Target, the flavin prenyltransferase UbiX: MDSDRNRREEMRIIAGVTGATGVIMSYYLLKALKSIEGCEVYLILSDGAKLTWELESSIPLEEMVELADHVYDERDLAAPVSSGSFVTDGMIVLPCSMKTLAGIASGYAENLIVRAADVCMKEGRKVVLVPREMPFGKIHIRNMKEASELGCVIVPPVLTFYNSPGTIEDMINHIVGKILLQFGISYDKFIPWTGEPEKKC

Starting nanobody: EVQLVESGGGLVQPGRSLTLSCAASGFTVSKYFMGWYRQAPGKQRELVAAIFRETSGYADSVKGRFTISRDNAKNSIYLQMNSLRPEDTALYYCAAKNLRRLSDRYWGQGTQVTVSS

Predicted starting complex, target first:
């Protein structure tokens, strides 16, 4: 079990993509993860994500899917990520629909995305949820509280302006950078708010 | 071998309703992404409504007015268009795509919808 050095050289990240506006953010997340040496990405797409992608994006879904190392449909409950014996470094759900949030908060693992999150939580692995809804209802807020108490990190996809974004991509990369920070990953397109940028060697 | 046949188009007054039908053969509609697209003269073809398994979605311009549905027994999809406006005038196409294989879309020949007084 002394593999901390090997674990840091090889990462396995589960990326769950669900049906909420802004599915394009998952494209930028996958691009960021692909740029990380030794990072293996396990992508799970919900039916809602596929539908929302076709409605919102001019980028072919194939281009997004090709960024991942492994791809699963939400109905594929036999996938390795459904088992605790398949070791991963955690999971990101971007965007996280209110349906998926409810499933995670309640432990109702009806599909592979909620199942994988459940596995990560019980194995003590990090789960980052990027819930997207406006306005939030009272039940949505309650579910976020419950997910947080179960150990999930709630990272809402809010706009920031202190980083002087010039494009929509800049705003998305800031959100992606906040997500990756939860895993201790430095992302060169994420510029911290204060002080001079640190140089990387 | 894949065929998509649209019907139900026509001339209709603003504020009225129309139902489009798309009969499919050569594949099972419940397993495919199914969409209604439209193309007005001089404009690009746009996705209007889509259904995939148990999930459906709509373009903002038609949300609340149009409803997509599927009848698995008839292997068909429908588009209920309510509160029609002149800007809904277009050639409406049924389309299908196998999202598991990321294939190209299959297209019907289209049915014309014209909304005018």
């Amino acid at each position: 079990m002394d593999s901390d050095r090997n674990r840091r050289e090889e990462m396995r990240i589960i990326a769950g993509v669900t049906g909420a506006t802004g599915v394009i953010m998952s494209y930028y997340l996958l691009k960021a993860l692909k740029s990380i040496e030794g990072c293996e990405v396990y992508l799970i797409l919900s039916d809602g994500a596929k539908l929302t992608w076709e409605l919102e994006s001019s980028i072919p879904l194939e281009e997004m899917v090709e960024l991942a190392d492994h791809v699963y449909d939400e109905r594929d409950l036999a996938a390795p990520v459904s088992s605790g014996s398949f070791v991963t470094d955690g999971m990101i759900v971007l965007p996280c629909s209110m349906k998926t949030l409810a499933g995670i908060a309640s432990g109702y693992a009806e599909n592979l995305i909620v199942r994988a999150a459940d596995v990560c939580m019980k194995e003590g692995r990090k789960v980052v949820l990027v819930p997207r809804e406006m306005p939030f209802g009272k039940i949505h807020i309650r579910n976020m509280k419950e997910a947080s108490e179960l150990g999930c990190v709630i990272v809402p996809p809010v706009l920031t302006f202190y980083n002087s974004p010039g494009t929509i991509e800049d705003m998305i990369n800031h959100i992606v950078g906040k997500i990756l920070l939860q895993f201790g990953i430095s992302y060169d397109k994420f510029i911290p708010w204060t002080g001079e940028p640190e140089k990387k060697c | 071998e894949v065929q998509l046949v649209e019907s139900g188009g026509g001339l209709v007054q603003p504020g009225r309703s129309l139902t489009l039908s798309c009969a499919a053969s050569g594949f099972t509609v419940s397993k495919y992404f199914m969409g209604w697209y439209r193309q007005a003269p001089g404009k690009q073809r746009e996705l209007v409504a889509a259904i995939f398994r148990e999930t459906s979605g709509y373009a903002d311009s038609v949300k609340g007015r149009f409803t997509i549905s599927r009848d698995n027994a008839k292997n068909s999809i429908y588009l209920q268009m309510n509160s029609l406006r002149p800007e809904d005038t277009a050639l409406y196409y049924c389309a299908a795509k196998n999202l598991r294989r990321l294939s190209d879309r299959y297209w019907g020949q289209g049915t014309q919808v014209t909304v005018s007084s």

The site was largely helical, with target Leu51, Leu55 and Leu61 lying among charged residues such as Asp47, Lys50, Glu54 and Glu62. A neighboring strand and loop added target Asp73, Arg75 and Asp76.

All structures and outcomes here were computed, not measured in a lab. Numbering is sequential along each chain, with no antibody scheme. Mutations were always in the nanobody, and each candidate was built on and compared with the best design so far, the reference.

## Candidate 1: Gly57 to Val, Arg105 to Phe

Gly57 in CDR2 grazed target Leu51 and Leu55, while Arg105 in CDR3 formed a salt bridge with target Glu54. Under these mutations, the predicted interface became weaker. No reliable pose emerged, so crowding at 57 and the lost charge pair were only possible explanations.

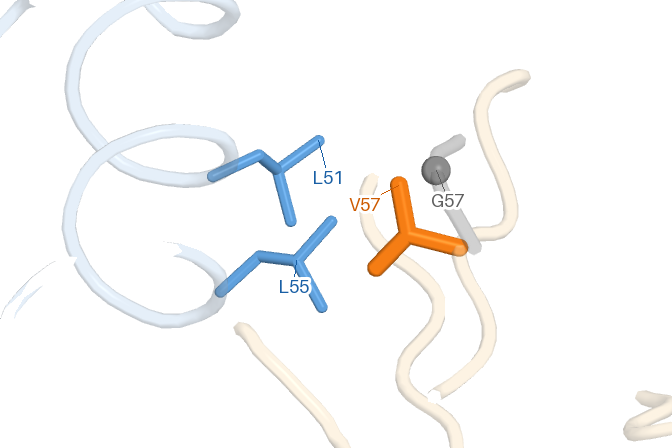
Gly57 to Val near target Leu51 and Leu55, with the old residue gray, the new one orange and the target's blue. Dashes in these pictures mark polar contacts in a single prediction; the text follows the consensus of the predictions, so the two can differ.

## Candidate 2: Phe52 to Pro, Gly57 to Ala

Phe52 in CDR2 rested against target Asp47 and Lys50, and Gly57 skimmed target Leu51 and Leu55. This variant was predicted to bind less favorably than the reference. Its placement was uncertain, but proline, which restricts the backbone, may have distorted CDR2.

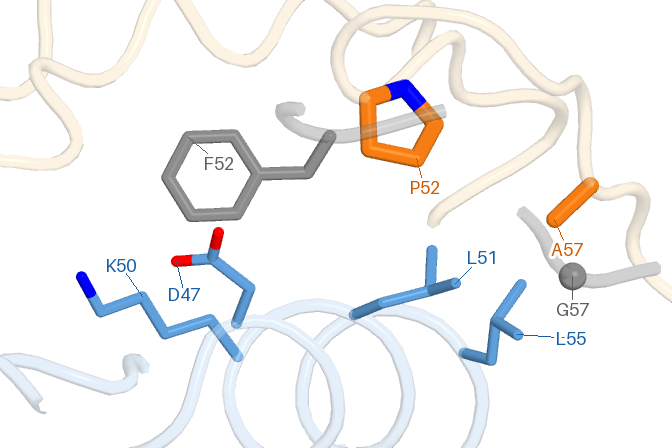
Phe52 to Pro and Gly57 to Ala, with target Asp47, Lys50, Leu51 and Leu55.

## Candidate 3: Arg53 to His, Leu99 to Met

Arg53 in CDR2 formed salt bridges with target Asp47 and Asp73 but pressed against the like-charged target Arg75. Leu99 in CDR3 touched target Lys50. The pair improved predicted binding greatly, and this became the reference.

His53 packed against and hydrogen-bonded to target Asp47 and Arg75, while Met99 kept the lysine contact. Trading repulsion for hydrogen bonds plausibly outweighed the lost salt bridges, though neither mutation was tested alone.

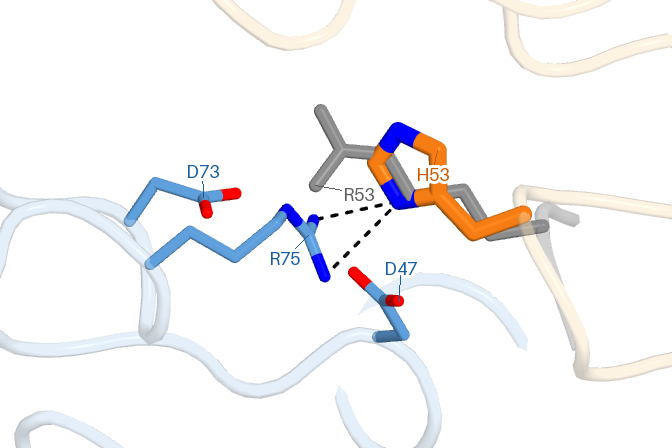
Arg53 to His beside target Asp47, Asp73 and Arg75.

## Candidate 4: Phe33 to Glu, Arg100 to Tyr

Phe33 in CDR1 lay against target Leu51 and Glu54, and Arg100 in CDR3 made salt bridges with target Asp73 and Asp76. The modelled interface became far weaker, with no dependable pose. Charge could explain it, since one mutation put an acid near target Glu54 and the other took away the aspartates' positive partner.

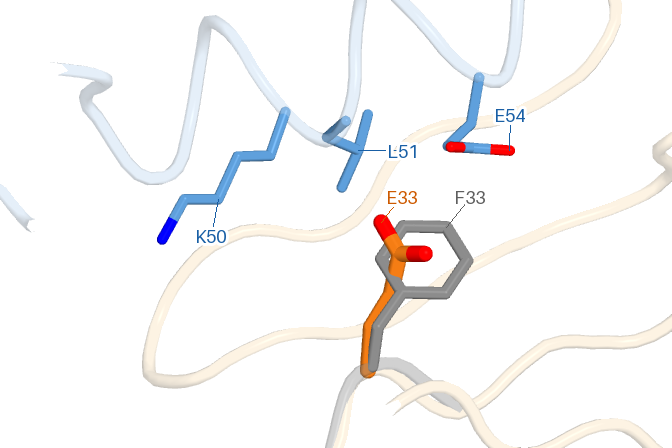
Phe33 to Glu laid onto the reference pose, with target Lys50, Leu51 and Glu54.

## Candidate 5: Phe52 to Arg, Ser56 to Phe

Phe52 contacted target Asp47 and Lys50, while Ser56 in CDR2 only brushed target Leu51. The variant's computed binding was far less favorable than the reference's, and it could not be placed with confidence. Target Lys50 may have repelled the arginine, or the ring at 56 may have lacked room.

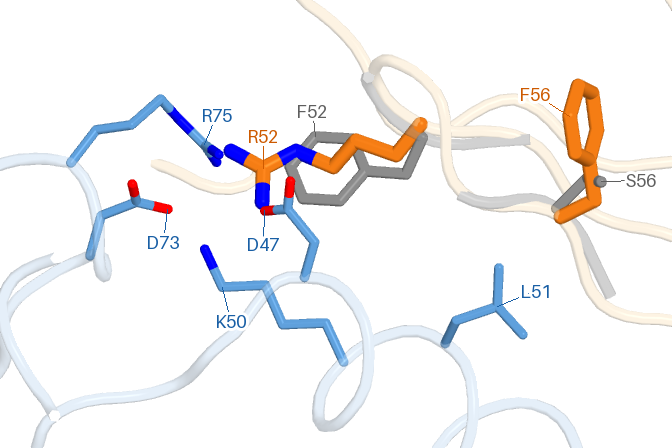
Phe52 to Arg and Ser56 to Phe laid onto the reference pose, near target Asp47, Lys50 and Leu51.

## Candidate 6: Gly57 to Ile, Arg105 to Tyr

Gly57 lay just within reach of target Leu51 and Leu55, and in this reference Arg105 paired with target Glu62. The mutations reduced predicted binding sharply. There was no trustworthy pose to inspect, but a branched side chain may have fitted poorly in place of glycine.

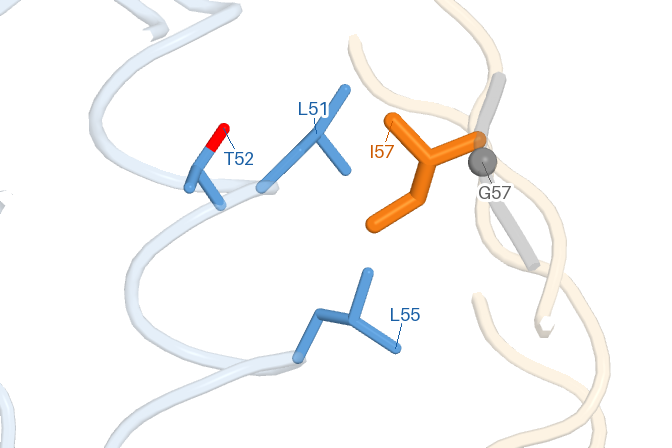
Gly57 to Ile beside target Leu51, Thr52 and Leu55.

## Candidate 7: Phe33 to Pro, Ser56 to Thr

Phe33 packed against target Leu51 and Glu54, and Ser56 lightly touched the same leucine. The computed interface became much weaker, leaving the pose unresolved. Losing the aromatic ring seemed a likelier cause than adding a methyl group at 56, although the two were not separated.

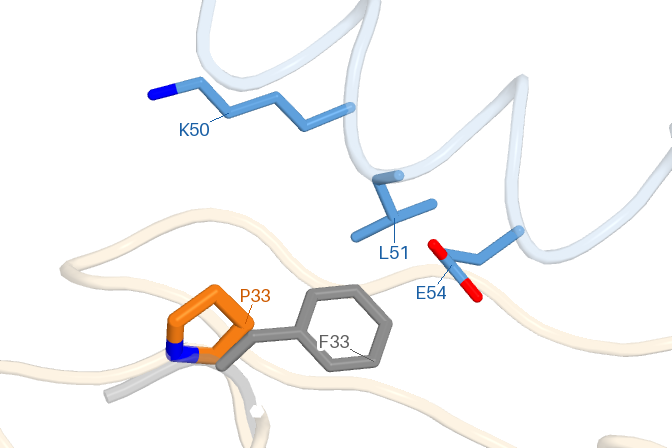
Phe33 to Pro laid onto the reference pose, with target Lys50, Leu51 and Glu54.

## Candidate 8: Phe52 to Leu

The Phe52 ring sat against target Asp47 and Lys50. The leucine variant was predicted to bind more favorably, and it became the reference.

Leu52 touched the same residues, so the contacts alone did not explain the gain. A smaller, still nonpolar side chain may simply have fitted better.

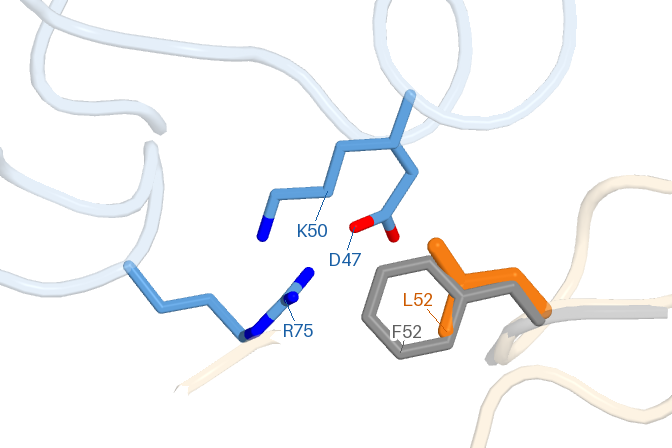
Phe52 to Leu with target Asp47, Lys50 and Arg75.

## Candidate 9: His53 to Trp, Met99 to Trp

His53 hydrogen-bonded to target Asp47 and Arg75, and Met99 leaned on target Lys50. The two tryptophans cut predicted binding heavily.

Trp53 kept the packing but lost the hydrogen bonds. Trp99 reached target Lys50, Glu54 and Leu61, while binder Leu102 lost touch with that leucine. The added bulk apparently could not make up for the interactions it displaced.

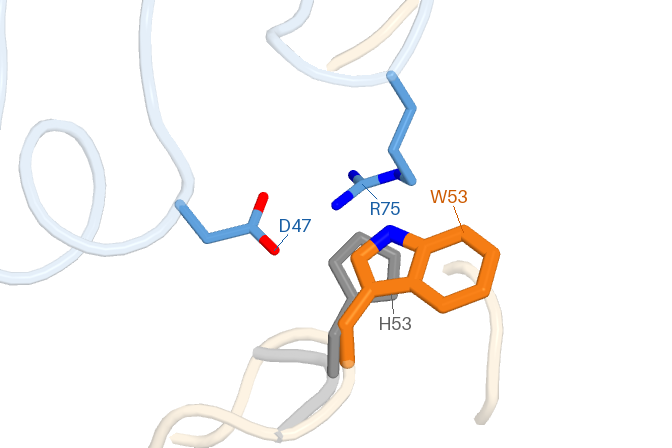
His53 to Trp beside target Asp47 and Arg75.

## Candidate 10: His53 to Asn, Leu102 to Val

His53 engaged target Asp47 and Arg75, while Leu102 in CDR3 covered target Leu61, Glu62 and Val65. Under these mutations, the predicted interface became far weaker.

Asn53 still hydrogen-bonded to target Asp47 but let go of target Arg75, and Val102 touched only target Glu62. Both replacements seemed too short to span their sites.

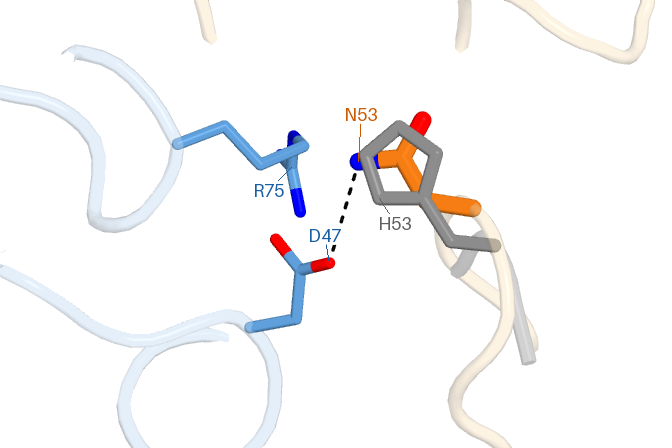
His53 to Asn beside target Asp47 and Arg75.

## Candidate 11: Ser56 to Ile, Leu102 to Tyr

Ser56 grazed target Leu51, and Leu102 lay across target Leu61, Glu62 and Val65. The variant's modelled binding was more favorable, so both mutations entered the reference.

Ile56 remained peripheral, whereas Tyr102 kept the old contacts and added target Leu45 and Val71. Binder Thr55 now touched target Asp47, and binder Met99 gained a backbone hydrogen bond to target Lys50 and packing against target Glu54. Fuller coverage of the hydrophobic patch was a plausible reason, but Ile56 could also have contributed.

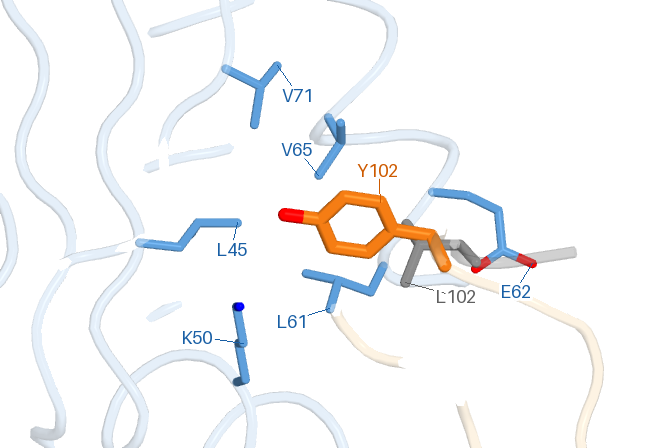
Leu102 to Tyr among target Leu45, Leu61, Glu62, Val65 and Val71.

## Candidate 12: Tyr58 to Pro

Tyr58 in CDR2 made only glancing contact with target Leu55. Proline reduced predicted binding severely, and no convincing pose remained. So small a contact hardly explained the loss. More likely, proline disturbed the backbone supporting the loop.

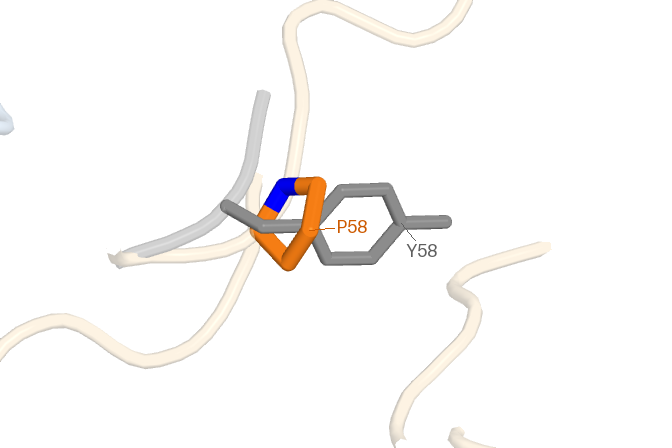
Tyr58 to Pro laid onto the reference pose, with no target residue close enough to draw.

## Candidate 13: Tyr102 to Phe, Asp104 to Leu

Tyr102 covered the patch around target Leu61 and Val65, and Asp104 in CDR3 sat near the like-charged target Glu62. The predicted interface became neither clearly stronger nor weaker, and the reference stayed.

Phe102 kept all the tyrosine's partners, Leu104 made no lasting contact, and binder Met99 lost a contact with target Leu61. Unless the effects cancelled, neither the hydroxyl nor the repulsion mattered much.

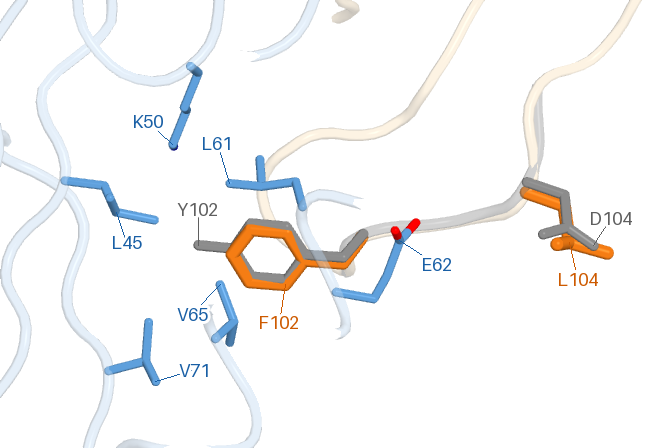
Tyr102 to Phe and Asp104 to Leu, with target Leu45, Leu61, Glu62, Val65 and Val71.

## Candidate 14: Arg105 to Tyr

Here Arg105 formed a salt bridge with target Glu54. The mutation did essentially nothing to predicted binding and was not kept.

Tyr105 hydrogen-bonded to and packed against that glutamate, perhaps offsetting the loss of its salt bridges with binder Arg105 and Lys97. This cast suspicion on Ile57 in candidate 6, although the background differed.

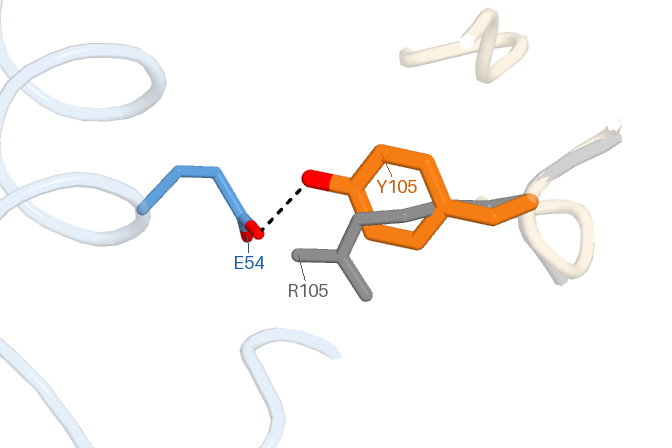
Arg105 to Tyr beside target Glu54.

## Candidate 15: Gly57 to Ile, Tyr102 to Leu

Gly57 skimmed target Leu51 and Leu55, and Tyr102 spanned target Leu45, Leu61, Glu62, Val65 and Val71. This variant was predicted to bind less favorably than the reference.

Ile57 packed against target Leu51, Thr52 and Leu55, but Leu102 fell short of target Leu45 and Val71. Binder Thr55 lost target Asp47, and binder Met99 lost its backbone hydrogen bond and its contact with target Leu61. Despite its new contacts, Ile57 may have nudged CDR2 out of place.

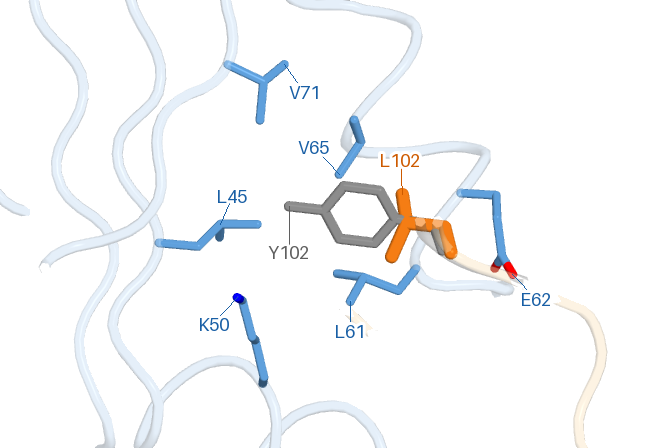
Tyr102 to Leu among target Leu45, Leu61, Glu62, Val65 and Val71.

## Candidate 16: Tyr102 to Leu, Asp104 to Asn

Tyr102 occupied the same patch, with Asp104 close to target Glu62. The pair left predicted binding about the same, and the reference stood.

Leu102 again covered less, and Asn104 had no steady partner. Binder Met99 lost the same interactions as before, and binder Lys97 lost its bridge to target Glu54. Either removing the negative charge compensated, or leucine cost little and Ile57 drove the previous result.

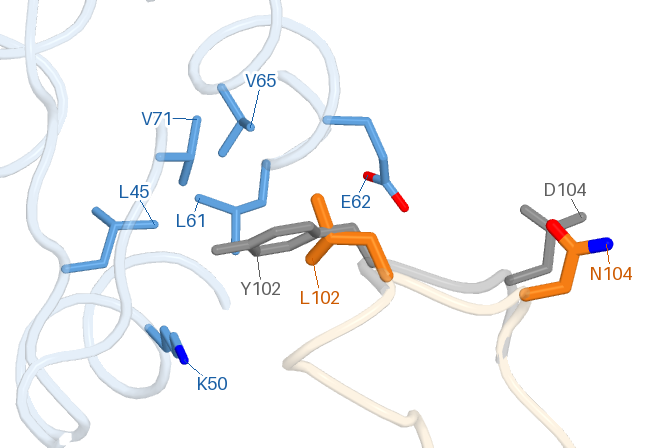
Tyr102 to Leu and Asp104 to Asn, with target Leu45, Leu61, Glu62, Val65 and Val71.

## What the predictions favored

Candidate 11 was the best design, with far better predicted binding than the start. It carried Phe52 to Leu, Arg53 to His, Ser56 to Ile, Leu99 to Met and Leu102 to Tyr.

Final sequence: EVQLVESGGGLVQPGRSLTLSCAASGFTVSKYFMGWYRQAPGKQRELVAAILHETIGYADSVKGRFTISRDNAKNSIYLQMNSLRPEDTALYYCAAKNMRRYSDRYWGQGTQVTVSS

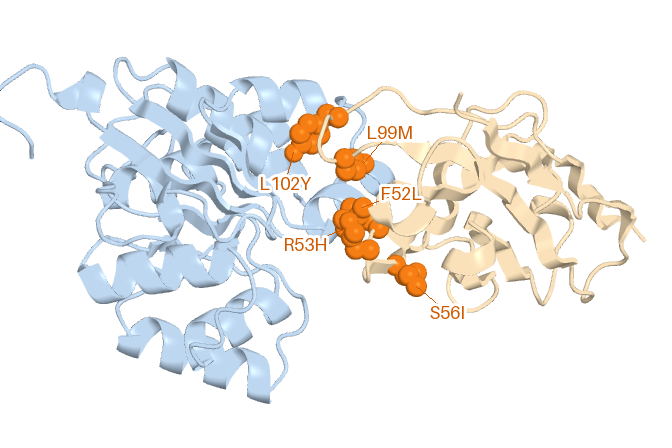
The final complex, with the target pale blue, the binder pale orange and side chains that differ from the start as orange spheres.

In CDR2, the predictions favored a moderately sized nonpolar residue at 52, the only gain isolated by a single mutation, and a histidine at 53 able to hydrogen-bond to both target Asp47 and Arg75. In CDR3, the favored designs laid a flexible Met99 along target Lys50 and an aromatic residue at 102 across the hydrophobic patch, although Leu102 did about as well when paired with Asn104. Binder Phe33 and framework Leu47 packed around target Glu54, while binder Lys97, Arg100 and Arg105 met the target's acids, with tyrosine an acceptable substitute at 105.

The predictions disfavored proline at binder position 58. On evidence from paired mutations only, they also argued against proline or charge at 33 and 52, tryptophans at 53 and 99, shorter side chains at 53 and 102, and replacing Gly57 or Arg100.